A phenylalanine sits on a helix of the target, next to a histidine and just beyond a proline, offering a binder an aromatic ring to pack against. The target is a bacterial protein of the PD-(D/E)XK nuclease superfamily, and the binder is a 69-residue minibinder that faces it with two helices. All structures and binding effects described here come from computation, not from measurement.

Target sequence: MQVRFTQNQLTELFKASASKLFQKDVNSILDGVSEPMLCSRMAIYMENLFPDYKIEGNYYADTEFNRKQNGKVKTIIDDQMQVIRIKCDLLLHSRGEEVPDNLITVEMKKSSRPAFHKAADRKRLRAMTKKQDVYSTDGTTHPEHVCGYIIGIYMEIDKSKRTCLFEKYKGGDMIESWSLTF

Starting binder: SDLEQQLRELEHEAREAAEEFEIEYGGLQEIYRRTGDPKWAIIKRKARADHEEMQRNFRASIADLRRRL

Predicted complex (target, then binder):
Amino acid sequence: MQVRFTQNQLTELFKASASKLFQKDVNSILDGVSEPMLCSRMAIYMENLFPDYKIEGNYYADTEFNRKQNGKVKTIIDDQMQVIRIKCDLLLHSRGEEVPDNLITVEMKKSSRPAFHKAADRKRLRAMTKKQDVYSTDGTTHPEHVCGYIIGIYMEIDKSKRTCLFEKYKGGDMIESWSLTF
Amino acid sequence: SDLEQQLRELEHEAREAAEEFEIEYGGLQEIYRRTGDPKWAIIKRKARADHEEMQRNFRASIADLRRRL
Repeated sequence: MQVRFTQNQLTELFKASASKLFQKDVNSILDGVSEPMLCSRMAIYMENLFPDYKIEGNYYADTEFNRKQNGKVKTIIDDQMQVIRIKCDLLLHSRGEEVPDNLITVEMKKSSRPAFHKAADRKRLRAMTKKQDVYSTDGTTHPEHVCGYIIGIYMEIDKSKRTCLFEKYKGGDMIESWSLTF
Repeated sequence: SDLEQQLRELEHEAREAAEEFEIEYGGLQEIYRRTGDPKWAIIKRKARADHEEMQRNFRASIADLRRRL
């Protein structure tokens, strides 16, 4: 039995990428630059770190800001019979080219965002990290290309306190949280 | 200003959410029409209720930002 990527490996890649963000982009964060712009910078850092964390194969750090221009938002049905939009800020995935396909999904929020937005992000991360009990809107039981991420991360950036809260999701559950000061 | 940027972002997101809901709901109506399965009537009803709640939350947050400007 061989596991190609461990959750610890992926978590350490994510932490290194986030550390780069808070090292290089502090002034942009303090100036109120948007979550999509910060996610674009993190995507670059994440891909640059692939060799250091042995991310081999056709994997990409993609941002989802272009999905509004396409008008196409994929959805799934969760175990509560609720529709969840598959619209995450940053994805580490292979675009269907590798097994496993879906490695990391990230939601980023400024602390000033309304509580209902933050709750929606957390709900989405729970749904996207589940490997079962999730349905596509066409009625299949497991939408193989839109969920099943090994880990999900919720990031909440508080520029006034100069802190970031992180929550890690696996298998539909929040399993770890930590914070940093920047 | 920071509040003006937050307001514009929230107004944009409210419009985007409404557009996304129309596509999503139309898809659910089609599935229900095609299958007749009552579970899709439940899913449809929850999606509409969730959308209406989300839009109320957007309106409340937008109104709060406008008062603070």

At the start, the binder's first helix lays glutamates against the target's Arg85, Lys87 and Arg113. Its second helix covers the target's Ile77 and Met81 at one end and that phenylalanine, Phe116, at the other. Each step alters the best design so far, called the template, and is compared with it. Substituted residues always belong to the binder.

Step 1 changes Glu20 to Asp and Ala49 to Glu. The pair is superior by the score and becomes the template. Glu20, on the first helix, packs on the target's Val73 and forms salt bridges with Arg85 and Lys87. The shorter Asp keeps the Lys87 bridge, adds one to Lys68 and packs against Arg85. Position 49, on the second helix, has no steady contact in either form. Since the substitutions arrive together, neither can claim the gain.

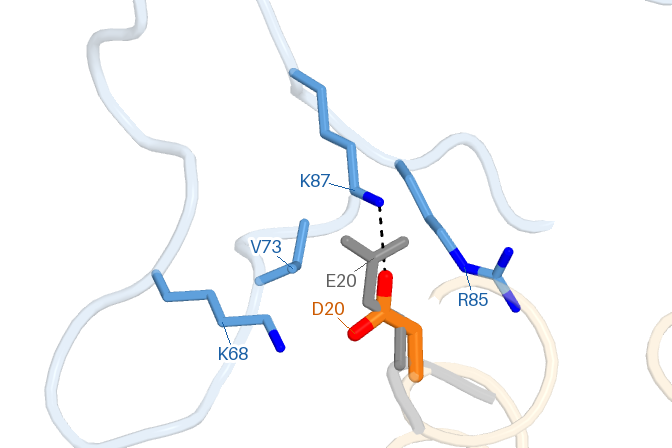
Glu20 to Asp beside the target's Lys68, Val73, Arg85 and Lys87, with the old side chain gray, the new one orange and target residues blue. Dashes in these pictures mark polar contacts in a single prediction; the discussion ignores those that don't recur across predictions.

Step 2, Glu16 to His, is inferior by the score and is dropped. In the template, Glu16 bridges the target's Arg67 and Lys87, whereas histidine finds no lasting partner. A mostly neutral ring is probably a poor replacement for a carboxylate between two positive charges.

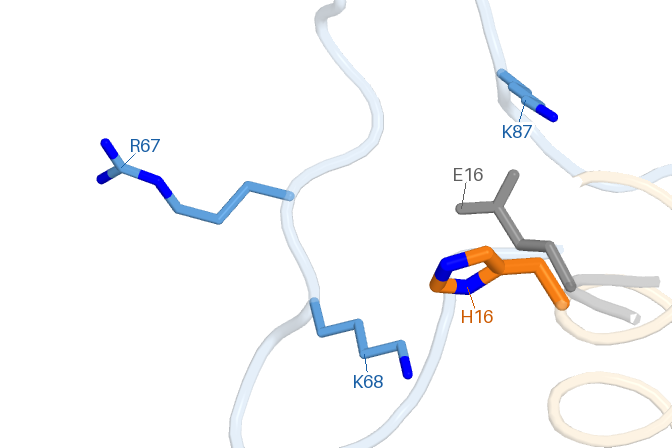
Glu16 to His near the target's Arg67, Lys68 and Lys87.

Step 3 takes Leu10 to Phe, and the score marks it far inferior. Leucine rests on the target's Pro114. The ring also reaches Arg113 and His117, but the binder's Met54 loses its hold on Phe116. The extra bulk may disturb how the neighboring helix sits: touching more residues need not mean fitting better.

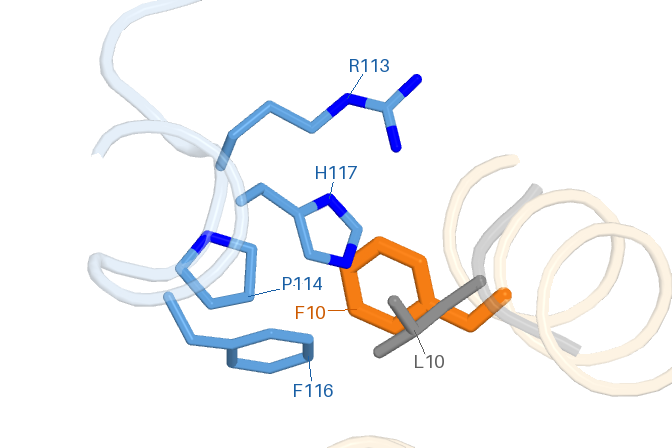
Leu10 to Phe among the target's Arg113, Pro114, Phe116 and His117.

Step 4, Lys39 to Phe, also proves far inferior. The lysine, on the second helix, only grazes the target's Met81, while phenylalanine packs on both Ile77 and Met81. The first helix gains contacts too, although the binder's Lys46 loses a hydrogen bond to the backbone of the target's Gln80. These changes do not readily explain so large a drop.

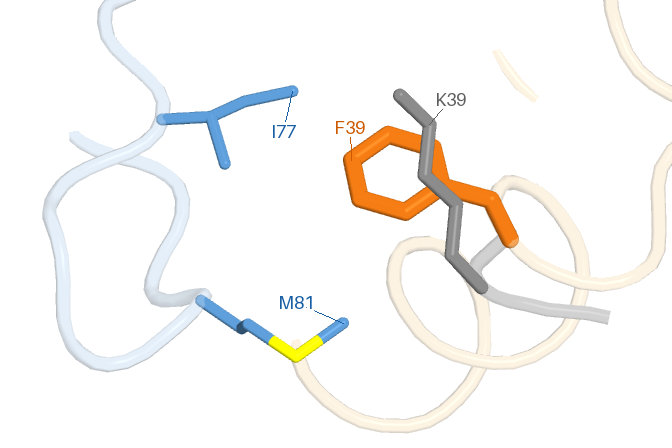
Lys39 to Phe beside the target's Ile77 and Met81.

Step 5 combines Lys39 to Ile with Ile43 to Pro. By the score, the result falls far below the template. Position 39 still only brushes the target's Met81, and position 43 still packs on Ile77 and Met81. Proline lacks the amide hydrogen that a helix uses for bonding, so distortion is plausible, but losing the lysine may matter as well.

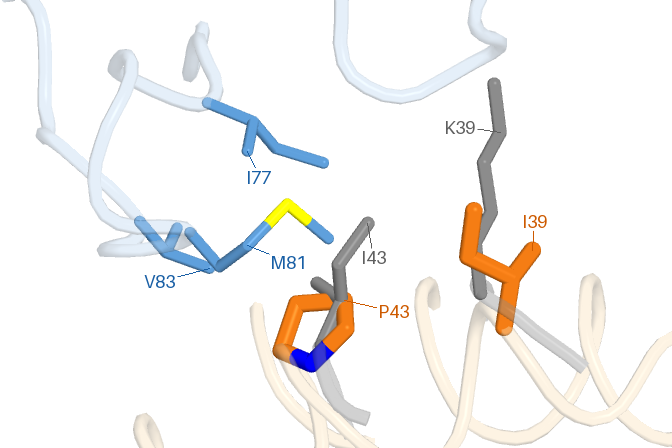
Ile43 to Pro and Lys39 to Ile near the target's Ile77, Met81 and Val83.

Step 6 returns Glu49 to Ala and changes Met54 to Phe. This design is superior by the score and takes over as the template. Position 49 again makes no steady contact. Met54 packs on the target's Phe116, and the new ring covers both Phe116 and Ala120. Broader hydrophobic packing is a likely benefit, though alanine's liking for helices could contribute. Other contacts shift, and the binder's Glu13 loses its salt bridge to the target's Arg113.

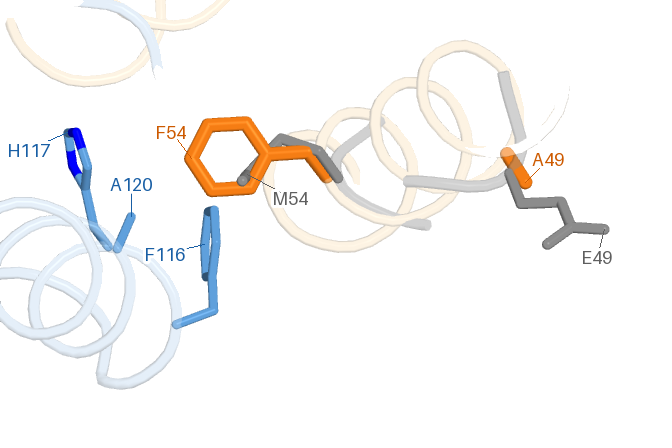
Met54 to Phe and Glu49 to Ala, with the target's Phe116, His117 and Ala120.

Step 7, Glu24 to Trp with Leu28 to Trp, scores as far inferior. Glu24 packs on the target's Thr75 and Val83 and bridges Arg85. Tryptophan trades that bridge for packing and a hydrogen bond to the backbone of Val73, while Trp28 meets Val83 just as leucine does. The binder's Asp20 switches its salt bridge from Lys87 to Arg85. Two large rings may crowd these target strands.

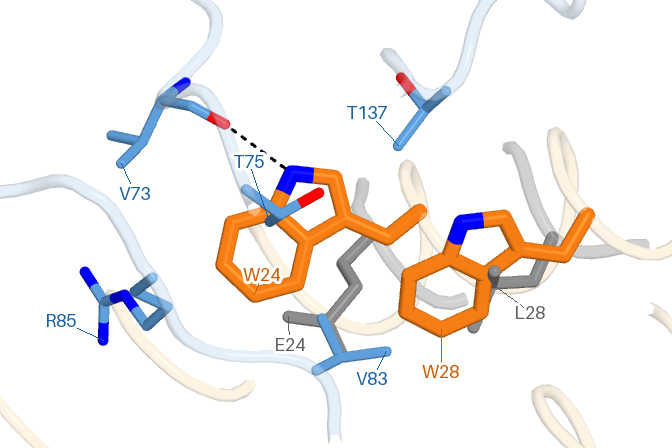
Glu24 to Trp and Leu28 to Trp against the target's Val73, Thr75, Val83, Arg85 and Thr137.

In step 8, Lys39 to Gly is far inferior by the score. Although the lysine hardly meets the target's Met81, the variant cannot be placed on the target with confidence. Aromatic, branched and minimal replacements have all fared badly, the branched one alongside a proline. Lysine may serve the binder's helix or overall charge in a way that contacts do not reveal.

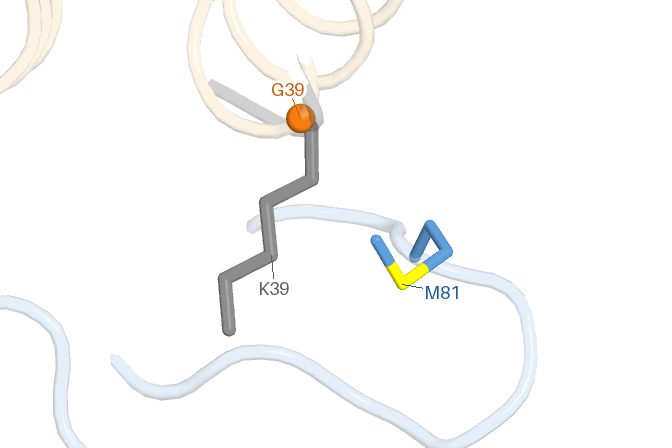
Lys39 to Gly, laid onto the earlier design's pose, near the target's Met81.

Step 9 changes Asp2 to Glu and Ser61 to Ala, giving an inferior score. Either acid at position 2 bridges the target's Lys159. Ser61 packs on Pro114, whereas alanine makes only glancing contact with Pro114 and Phe116. That looser fit is the visible difference, but it is not tested alone.

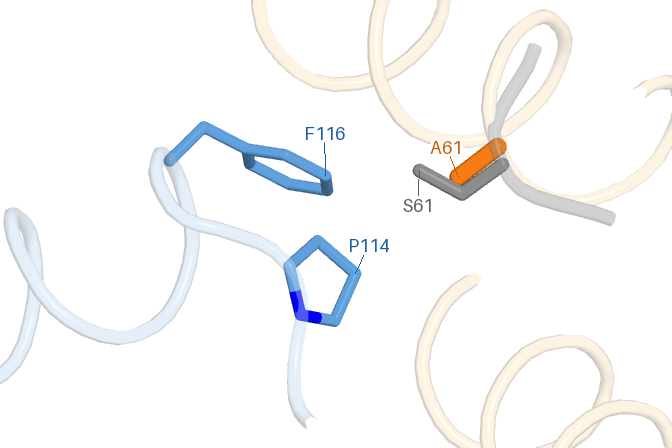
Ser61 to Ala beside the target's Pro114 and Phe116.

Step 10, Glu13 to Asp, is superior by the score, and the template adopts it. Here Glu13 only packs on the target's His117. Aspartate keeps that contact and restores the salt bridge to Arg113. The charge is unchanged, so the gain probably comes from where the shorter side chain holds its carboxylate.

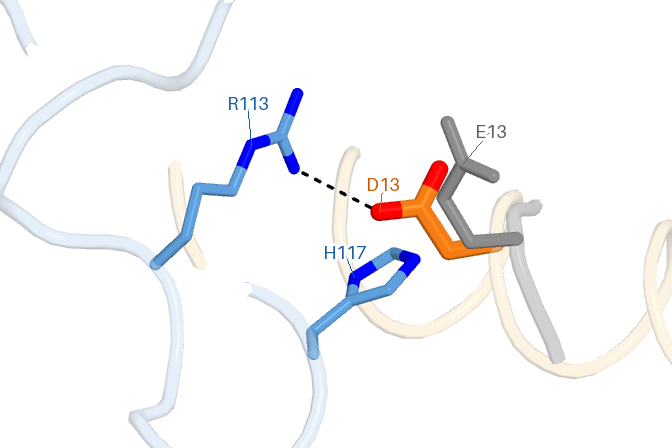
Glu13 to Asp with the target's Arg113 and His117.

Step 11 takes Glu9 to Gly, and the design is inferior by the score. Glu9 bridges the target's Lys110 and Arg113 and packs along the arginine. Glycine leaves only a faint touch on Arg113, and the binder's Gln5 loses its hydrogen bond to the backbone of the target's Gly32. Both the missing charge and a more flexible helix could be responsible.

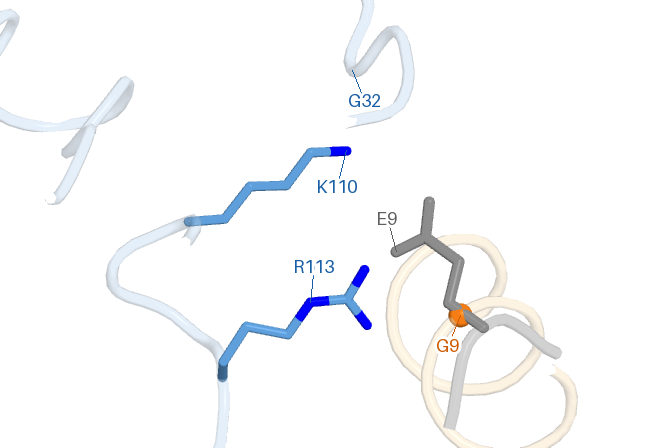
Glu9 to Gly near the target's Gly32, Lys110 and Arg113.

Step 12, Glu9 to Ala with Glu24 to Val, is about level by the score, so the template stays. Alanine gives up the same contacts as glycine. Valine loses the bridge to the target's Arg85 but packs on Val73, Thr75 and Arg85. Either these salt bridges matter less than they appear to, with alanine preserving the helix better than glycine, or valine's packing offsets their loss.

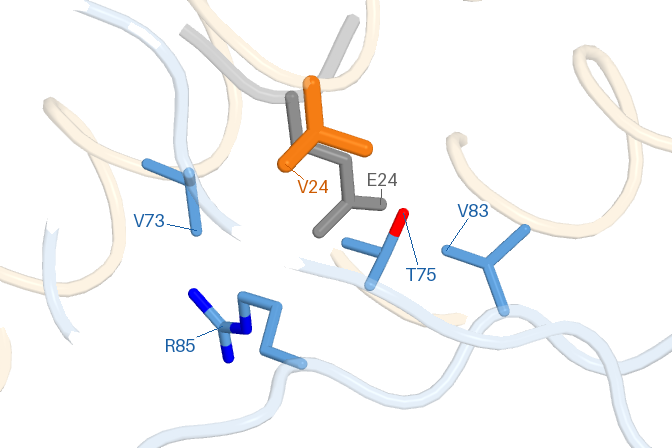
Glu24 to Val against the target's Val73, Thr75, Val83 and Arg85.

Step 13 pairs Ala47 to Tyr with Phe54 to Asp. The score rates it inferior. Alanine scarcely reaches the target's Val83, while tyrosine packs there and hydrogen bonds to Arg85. Aspartate, however, gives up the ring's packing on Phe116 and Ala120. A charge facing that hydrophobic patch is a likely cost, though the binder's Ile23 and Glu24 also lose some packing.

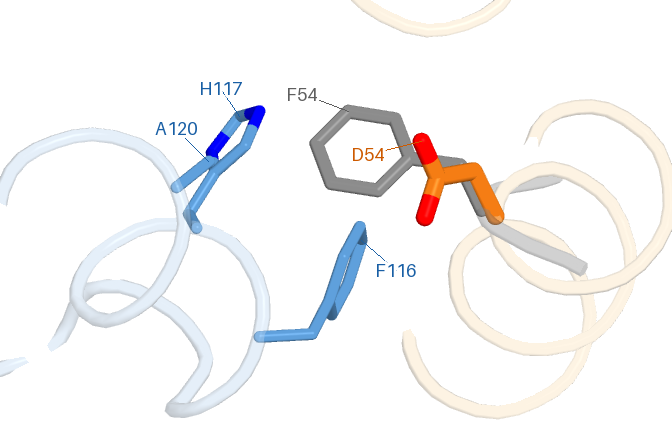
Phe54 to Asp beside the target's Phe116, His117 and Ala120.

Step 14, Glu16 to Asp with Phe58 to Met, comes out inferior too. Asp16 makes neither of glutamate's bridges to the target's Arg67 and Lys87. Together with the histidine result, this suggests that the position needs reach as well as charge. Phe58 covers the target's Phe116 and His117, and methionine keeps only Phe116, so either substitution could carry the loss.

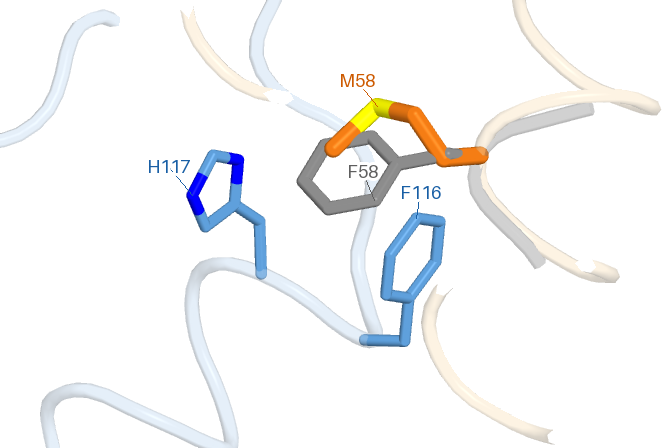
Phe58 to Met with the target's Phe116 and His117.

Step 15 reverses Asp20 to Glu. The score is essentially unchanged, and the template keeps Asp. Aspartate packs on the target's Val73 and Arg85 and bridges Lys87, while glutamate leaves Val73 and bridges both Arg85 and Lys87. In this setting either acid serves, which cautions against crediting Asp20 for step 1.

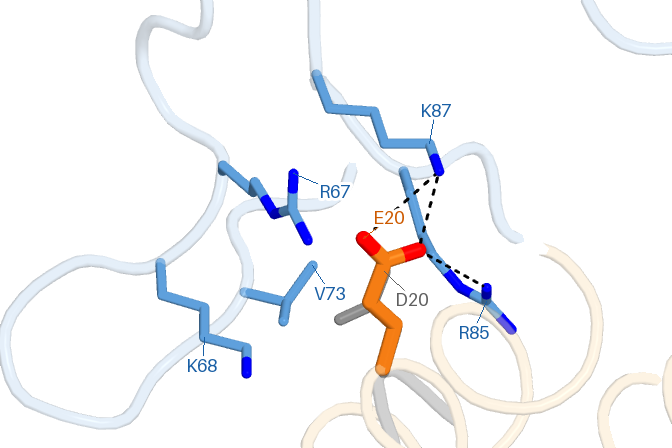
Asp20 to Glu among the target's Arg67, Lys68, Val73, Arg85 and Lys87.

With step 16, Phe58 to Pro, the design becomes far inferior by the score. Proline touches the target's Pro114 and His117 but abandons Phe116, and contacts rearrange along both binder helices. Removing the aromatic ring and straining the helix probably both count.

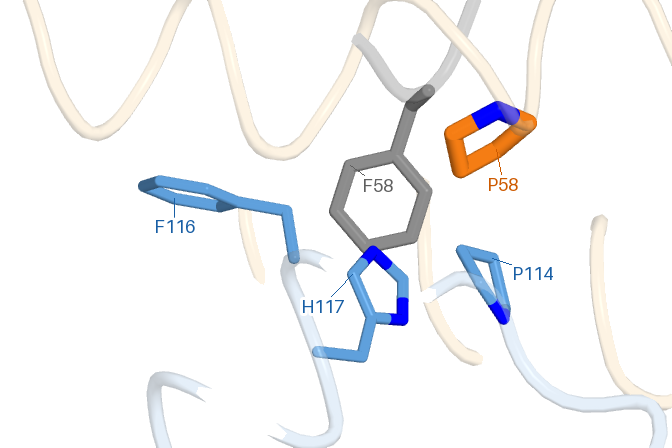
Phe58 to Pro near the target's Pro114, Phe116 and His117.

Step 17 changes Lys46 to Arg and Phe58 to Tyr, for an inferior score. Lysine packs on the target's Met81 and Gln82. Arginine keeps Gln82 and exchanges Met81 for a hydrogen bond to the backbone of Gln80. Tyrosine retains the packing on Phe116 and His117 and adds a hydrogen bond to His117. New hydrogen bonds may fail to repay the cost of stripping water from polar groups, but the contacts do not settle the cause.

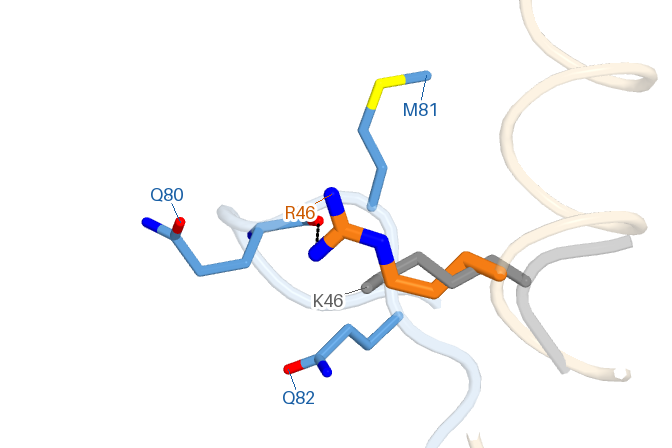
Lys46 to Arg beside the target's Gln80, Met81 and Gln82.

The best design overall is the template from step 10, which differs from the start by Glu13 to Asp, Glu20 to Asp and Met54 to Phe. It is far superior to the start by the score, and its interface is predicted with confidence.

Final binder: SDLEQQLRELEHDAREAAEDFEIEYGGLQEIYRRTGDPKWAIIKRKARADHEEFQRNFRASIADLRRRL

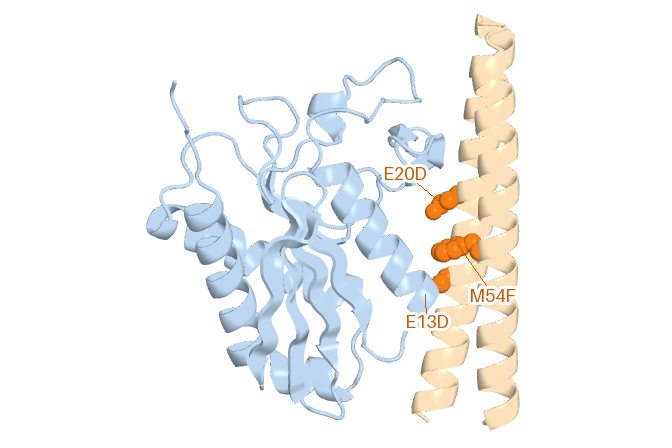
The whole final complex, with the target pale blue, the binder pale orange and the side chains that differ from the start as orange spheres.

The predictions favor a binder that covers the target's Pro114, Phe116, His117 and Ala120 with well-fitted hydrophobic side chains: leucine at binder position 10 and phenylalanines at 54 and 58. Along the first helix they favor acids of suitable length, with a short Asp13 for the target's Arg113, a long Glu16 for Arg67 and Lys87, and either acid at 20. The binder's Glu9 and Glu24 appear more negotiable, since alanine and valine together replace them at no evident cost.

The binder's Trp40 and Ile43 cover the target's Ile77 region, and nearby Lys39 is best kept despite its slight contact. The predictions disfavor proline or glycine at the helical positions tried, a large ring at 10, paired tryptophans at 24 and 28, and probably a charge at 54.